# Minibinder interface with a Woesearchaeota Toprim protein

A helical surface that mixes aromatic and aliphatic side chains with serines and charges poses a chemical problem: a binder must cover the greasy parts without leaving polar groups cut off from both water and partners. The target here, a Toprim domain-containing protein from Candidatus Woesearchaeota, presents such a surface. All structures and binding outcomes below are computed, not measured.

Target sequence: MKEEDQKKDESVFLSEWISDVRTCDKAIIVEGTSDKRALAFFEIKNIFTLRRPLYLVCEEIAYKFKDAIILTDFDRKGKELYGKLNHELSQLGVRIDRRFREELFKETKLSQIEGLIRYWKRCSINKEL

Starting minibinder, 63 residues: QSPYAPYSPAQIEQFLTFNRIMLEKLANGEGGEGELTEEEKELNEKVMEYIRRARAELERLQQ

Structure prediction before any mutation:
């Protein structure tokens, strides 16, 4: 409210966000293979899907990483998954970096990670001049 | 209005390079989004030119 309105071009925001996720050394959790494919297009590594029981995914992450980014969908089910993952990973000592999910929600209208490529294309190509 | 305002010249250069690489991947059919139409390619070039001009002006000015 009082702050911000920091003007930020959406296409520049997204490119920076993607670059920061790509260069971090954190586990990145998405719901399914379509989400993973969208992130992999941008050369993002360390992507884990929820195609196995949550505890096994979380234990694998905790074995390899100290920090994780949770990028489940922004709908009600995705928020529920976020809470479960945050709880499980935190119990295993993994720190959750909330910035990336929160920034994406605040700065874009993207609802699912699997739509990231189309969303980025739209922002980058159809920008008003 | 100006997309370069909070960004350094190095950040702008990285943004332009990143976007160009990714648009080339899309044009080659990667990502499953289909290739860009000619109209989309032209519009993208105008956007990239605007950002390049903004970067150049920022770098030149200094203040």
């Amino acid at each position: 409210m009082k702050e911000e309105d920091q003007k930020k071009d959406e296409s520049v925001f997204l490119s920076e966000w993607i670059s920061d996720v790509r260069t971090c050394d954190k586990a990145i959790i998405v719901e399914g293979t379509s989400d993973k494919r969208a992130l992999a297009f941008f050369e993002i590594k360390n992507i884990f899907t929820l195609r196995r029981p949550l505890y096994l995914v979380c234990e694998e992450i905790a074995y390899k990483f100290k920090d994780a980014i949770i990028l489940t969908d922004f709908d009600r089910k995705g928020k529920e998954l976020y809470g479960k993952l945050n709880h499980e990973l935190s119990q295993l000592g993994v720190r959750i970096d909330r910035r990336f999910r929160e920034e994406l929600f605040k700065e874009t209208k993207l609802s699912q990670i699997e739509g990231l490529i189309r969303y980025w294309k739209r922002c980058s190509i159809n920008k008003e001049l | 209005q100006s997309p370069y305002a909070p960004y350094s010249p190095a950040q702008i250069e990285q943004f332009l390079t990143f976007n160009r690489i990714m648009l080339e991947k899309l044009a080659n059919g990667e990502g499953g989004e289909g290739e860009l139409t000619e109209e989309e390619k032209e519009l993208n070039e105008k956007v990239m030119e605007y950002i390049r001009r903004a970067r150049a002006e920022l770098e030149r000015l200094q203040q």

Each mutant is made from, and compared with, the best design so far, called the template. The first template is the starting design, which has no reliably predicted binding mode.

## The binder's two helices

Here L43->F, in helix 2, is examined. Predicted binding is essentially unaffected. The new ring lies against target S124 and I125 without evident benefit, so leucine stays.

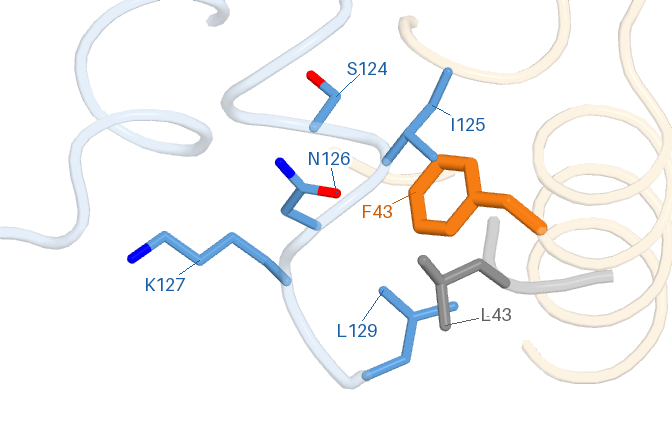
L43->F with target S124, I125 and K127; close-ups show the old side chain in gray, the new in orange and target residues in blue. Here and below, any dashes link polar atoms that lie close in one sampled model; the description keeps to bonds found in a majority of the models.

The helix 1 mutant F18->Y with L26->Y gives a predicted affinity loss and is dropped. Neither it nor the template docks convincingly, so contacts cannot explain the difference.

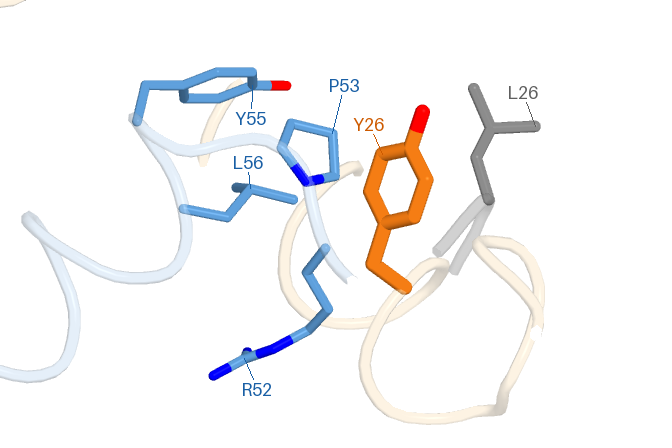
L26->Y with target R52, P53, Y55 and L56, the old binder laid onto the new pose.

Put simply, Q14->K is predicted to leave the binder sticking about as before. The lysine, on helix 1, finds no lasting target partner and is not kept.

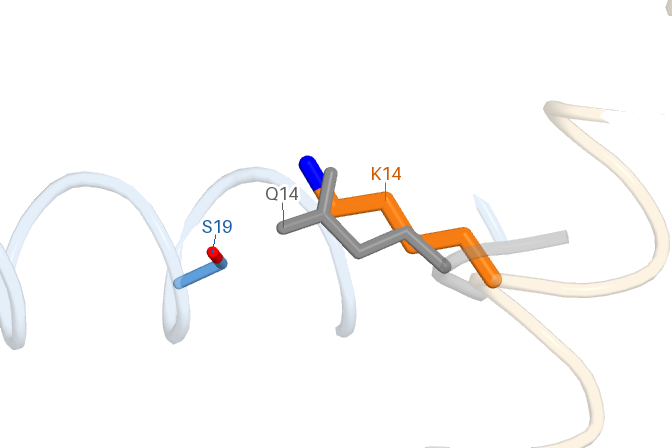
Q14->K with target S19.

Next, L43->A and Y50->F are examined together in helix 2. Predicted binding is enhanced, and both enter the template. Binder A43 rests on target I125, while F50 makes no consistent contact. A smaller side chain may let the helix settle closer, but neither replacement can be credited alone.

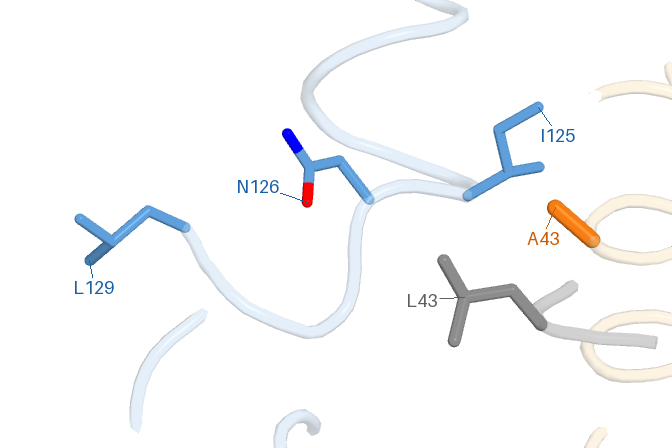
L43->A with target I125, N126 and L129.

## The patch around target V12

Mutant F15->Y gives a predicted affinity gain and becomes the template. On helix 1, phenylalanine touches target S11, V12 and S15. Tyrosine still covers S11 and V12 and adds a hydrogen bond to S11, so its hydroxyl plausibly suits this partly polar patch. Binder F50 also picks up target L129.

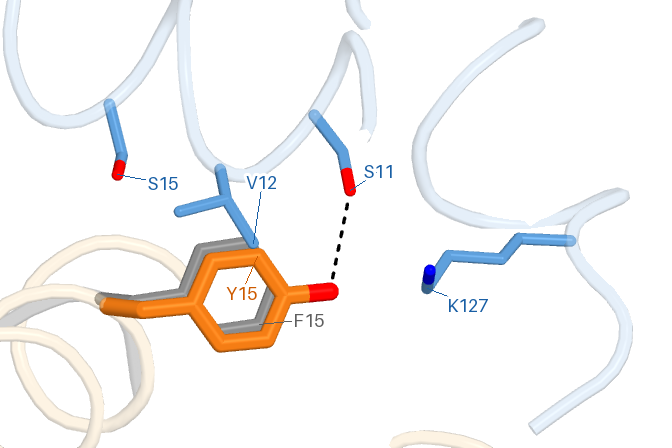
F15->Y with target S11, V12, S15 and K127.

Y7->F makes the binder stick less tightly in the prediction, so tyrosine stays. From the binder's N-terminal loop, Y7 lies against target K8 and V12 and hydrogen-bonds to the D9 backbone. Phenylalanine holds none of these contacts, suggesting that the hydroxyl helps position the loop. Binder Y15 also loses its bond to target S11, although binder N19 gains one to target S15.

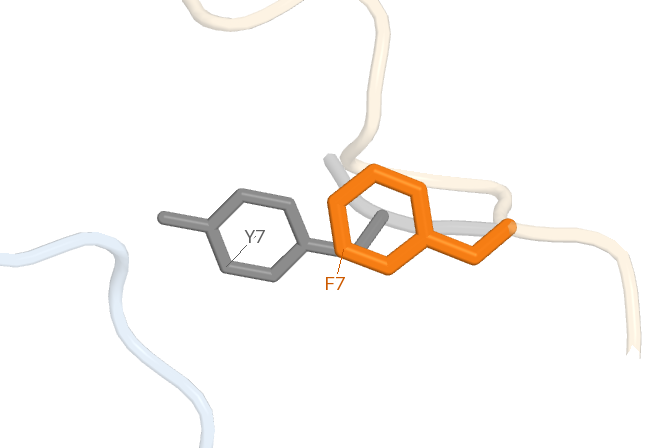
Y7->F, the old binder laid onto the new pose.

## The face around target F41 and W120

Here L26->I in helix 1 and G31->F in the following loop are examined. Predicted binding is greatly diminished, and both are dropped. Binder L26 nestles against target F41, W120 and K121, while G31 only grazes F41 and I117. The mutant has no dependable placement. Either isoleucine's branching near the backbone or a ring in place of flexible glycine could be responsible.

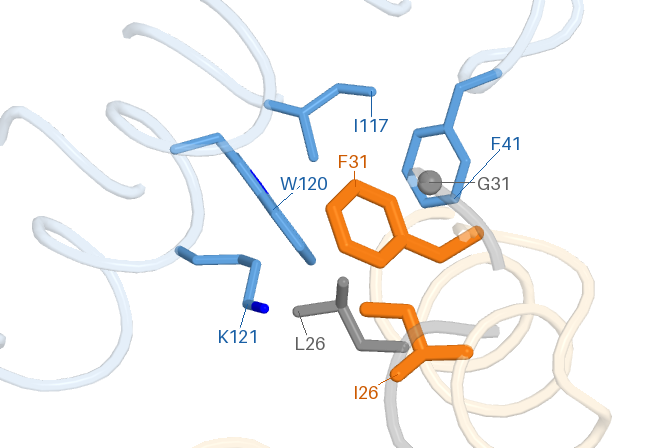
L26->I and G31->F with target F41, I117, W120 and K121.

The loop mutant E33->L brings a predicted affinity gain and is carried forward. Glutamate lies against target I117 and R118, forming a salt bridge with the latter. Leucine gives up the bridge but touches both residues and target K121 too. Covering isoleucine and the carbon stems of these basic side chains seems worth more than an exposed charge pair.

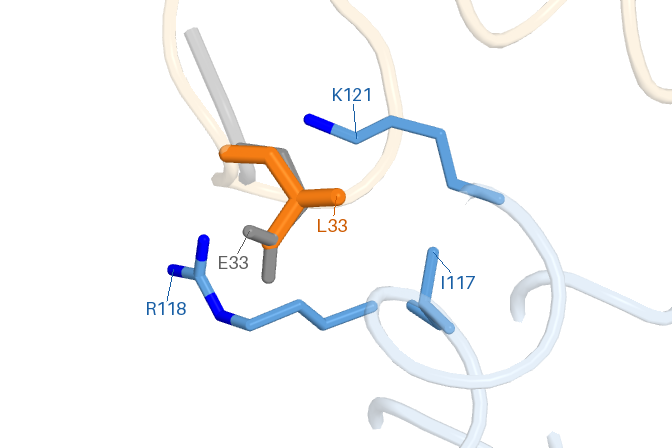
E33->L with target I117, R118 and K121.

Together, F18->R and L23->W in helix 1 are predicted to make the binder stick more tightly, and both join the template. Binder L23 reaches only target W120, whereas tryptophan also covers K121 and I125 and hydrogen-bonds to S124. Binder position 18 trades packing against target S15, I18, F42 and W120 for a salt bridge with E43, close to the like charge of R22. Elsewhere, binder Y4 gains target V12 and K127, while binder Q11 and Q14 lose hydrogen bonds. This mutant alone cannot apportion the gain.

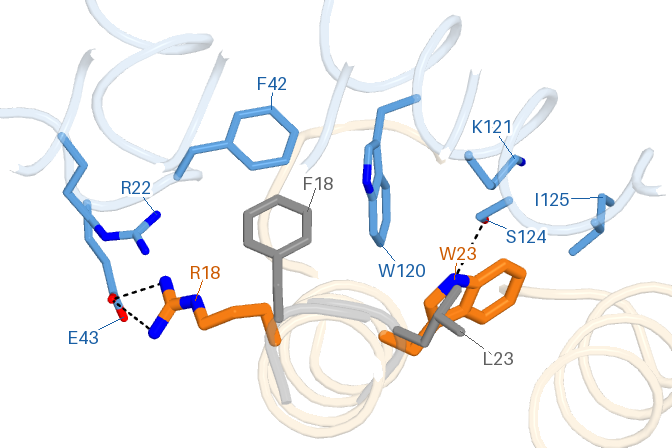
F18->R and L23->W with target R22, E43, W120, K121, S124 and I125.

The reversion W23->L is examined on its own. Predicted binding is sharply diminished, and the template stands. Without the indole spanning target W120, K121, S124 and I125, no clear binding mode remains. This suggests that tryptophan supports the preceding gain, and that leucine is inadequate once binder F18 no longer helps cover W120.

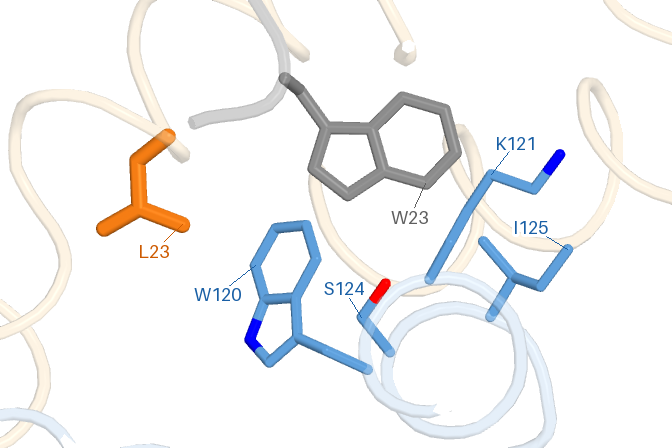
W23->L laid onto the earlier design's pose, with target W120, K121, S124 and I125.

Mutant W23->M yields a predicted affinity gain and becomes the template. Methionine keeps the packing against target W120, K121 and I125 but lacks the hydrogen bond to S124, which binder N19 now supplies. Binder Y4 also bonds to target D9 while losing its packing against K127. Nonpolar reach therefore seems to matter more at position 23 than a ring.

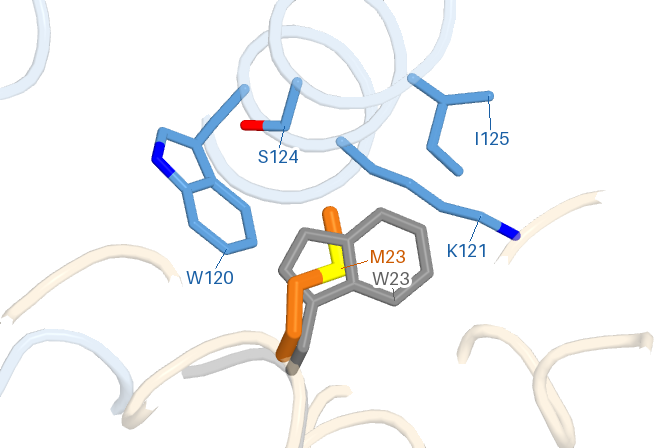
W23->M with target W120, K121, S124 and I125.

Put simply, N19->Y with N44->Y makes the modelled binder stick far less tightly, and neither is kept. Binder N19 in helix 1 hydrogen-bonds to target S124, and binder N44 in helix 2 to that serine's backbone. With tyrosines, the binder finds no settled position. The rings are probably too large for these short polar links, though either one might cause the loss.

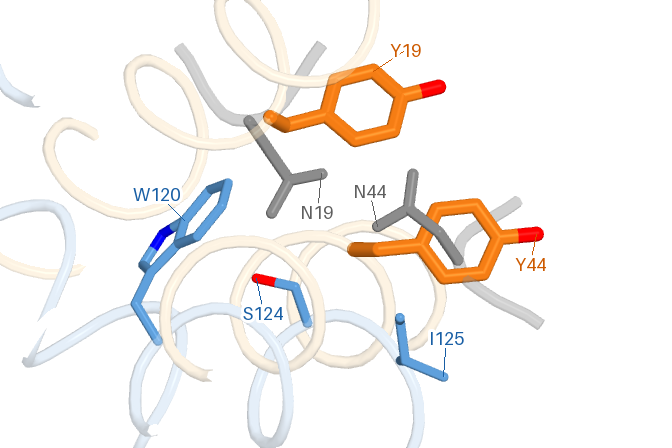
N19->Y and N44->Y laid onto the earlier design's pose, with target W120, S124 and I125.

Here M23->L and L33->E, both returns to starting residues, are examined. Predicted binding is greatly diminished, so the template stands. Binder M23 and L33 together cover target I117, R118, W120, K121 and I125. In the mutant the binder shifts: L23 only brushes target W120, E33 pairs with target R37, and Y4 leaves target D9 and V12. The loss agrees with the single replacements at both positions.

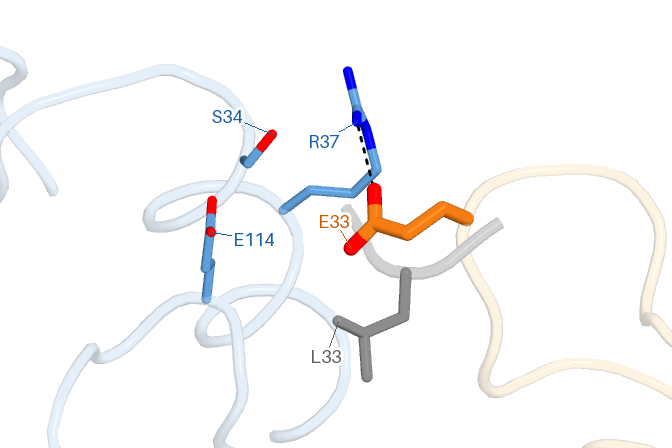
L33->E with target S34, R37 and E114, the old binder laid onto the new pose.

Mutant L26->E shows a large predicted affinity loss and is discarded. Leucine's contacts with target F41, W120 and K121 give way to an uncertain placement. Burying a carboxylate beside aromatic rings likely costs more than the nearby lysine can repay.

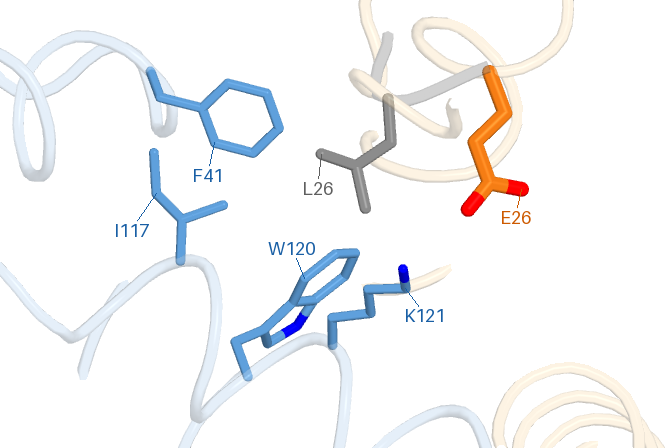
L26->E laid onto the earlier design's pose, with target F41, I117, W120 and K121.

## The binder's loops

Y7->E with L33->I is predicted to make the binder stick much less tightly, and both are dropped. In the template, Y7 rests on target V12, and L33 on target I117, R118 and K121. The mutant cannot be placed reliably. Charge beside the valine may be unfavorable, but the effect of isoleucine's different shape cannot be separated from it.

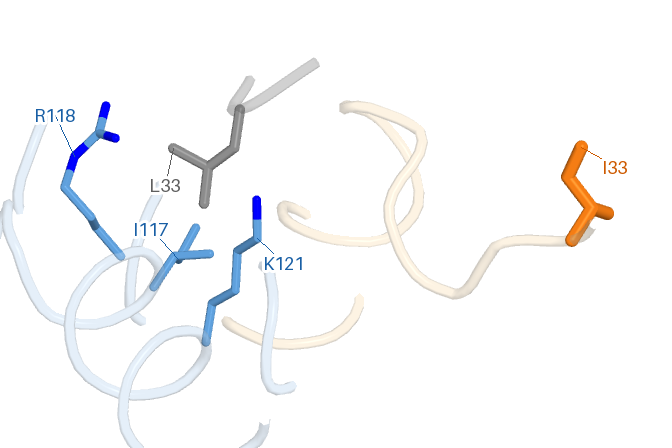
L33->I laid onto the earlier design's pose, with target I117, R118 and K121.

Here Y7->K is examined alone. Predicted binding is greatly diminished, and tyrosine stays. Lysine loses the contact with target V12 and finds no stable substitute. Binder Y4 also gives up V12 and its bond to target D9, touching target F13 instead. A flexible, charged chain apparently cannot organize this loop as tyrosine does.

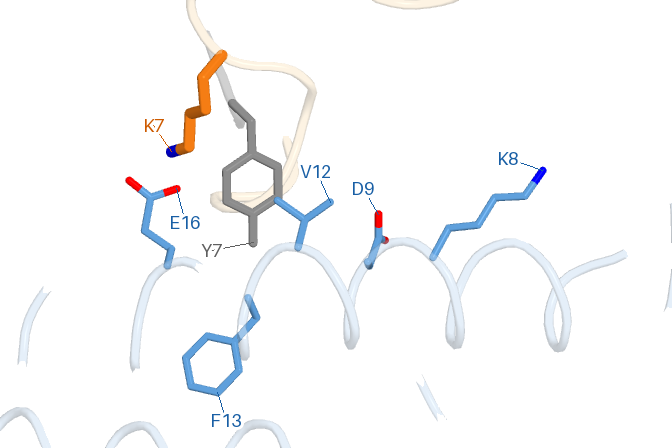
Y7->K with target K8, D9, V12, F13 and E16.

## The whole interface

The best design carries F15->Y, F18->R, L23->M, E33->L, L43->A and Y50->F. It has a confidently modelled interface and far better predicted binding than the start.

Final sequence: QSPYAPYSPAQIEQYLTRNRIMMEKLANGEGGLGELTEEEKEANEKVMEFIRRARAELERLQQ

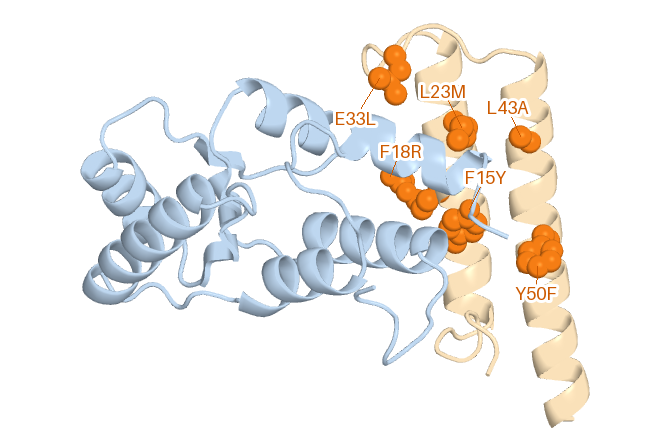
The final complex, with the target pale blue, the binder pale orange and side chains that differ from the start as orange spheres.

The predictions favor nonpolar cover over target F41 and the helical face from I117 to I125. The binder supplies it with methionine at 23 (tryptophan serves less well) and leucines at 26 and 33, alongside the untested M22. Around target V12, they favor tyrosines at binder positions 7 and 15, both preferred to phenylalanine, although neither retains its earlier hydrogen bond in the final model.

Support is less direct for short polar side chains at binder positions 19 and 44, which hydrogen-bond to target S124, since these change only as a pair. Binder R18, A43 and F50 likewise arrive in pairs, with no individual benefit established.

The predictions disfavor charge at binder positions 7 and 26, glutamate at 33, leucine at 23 alongside R18, and bulky rings at 19 and 44 together.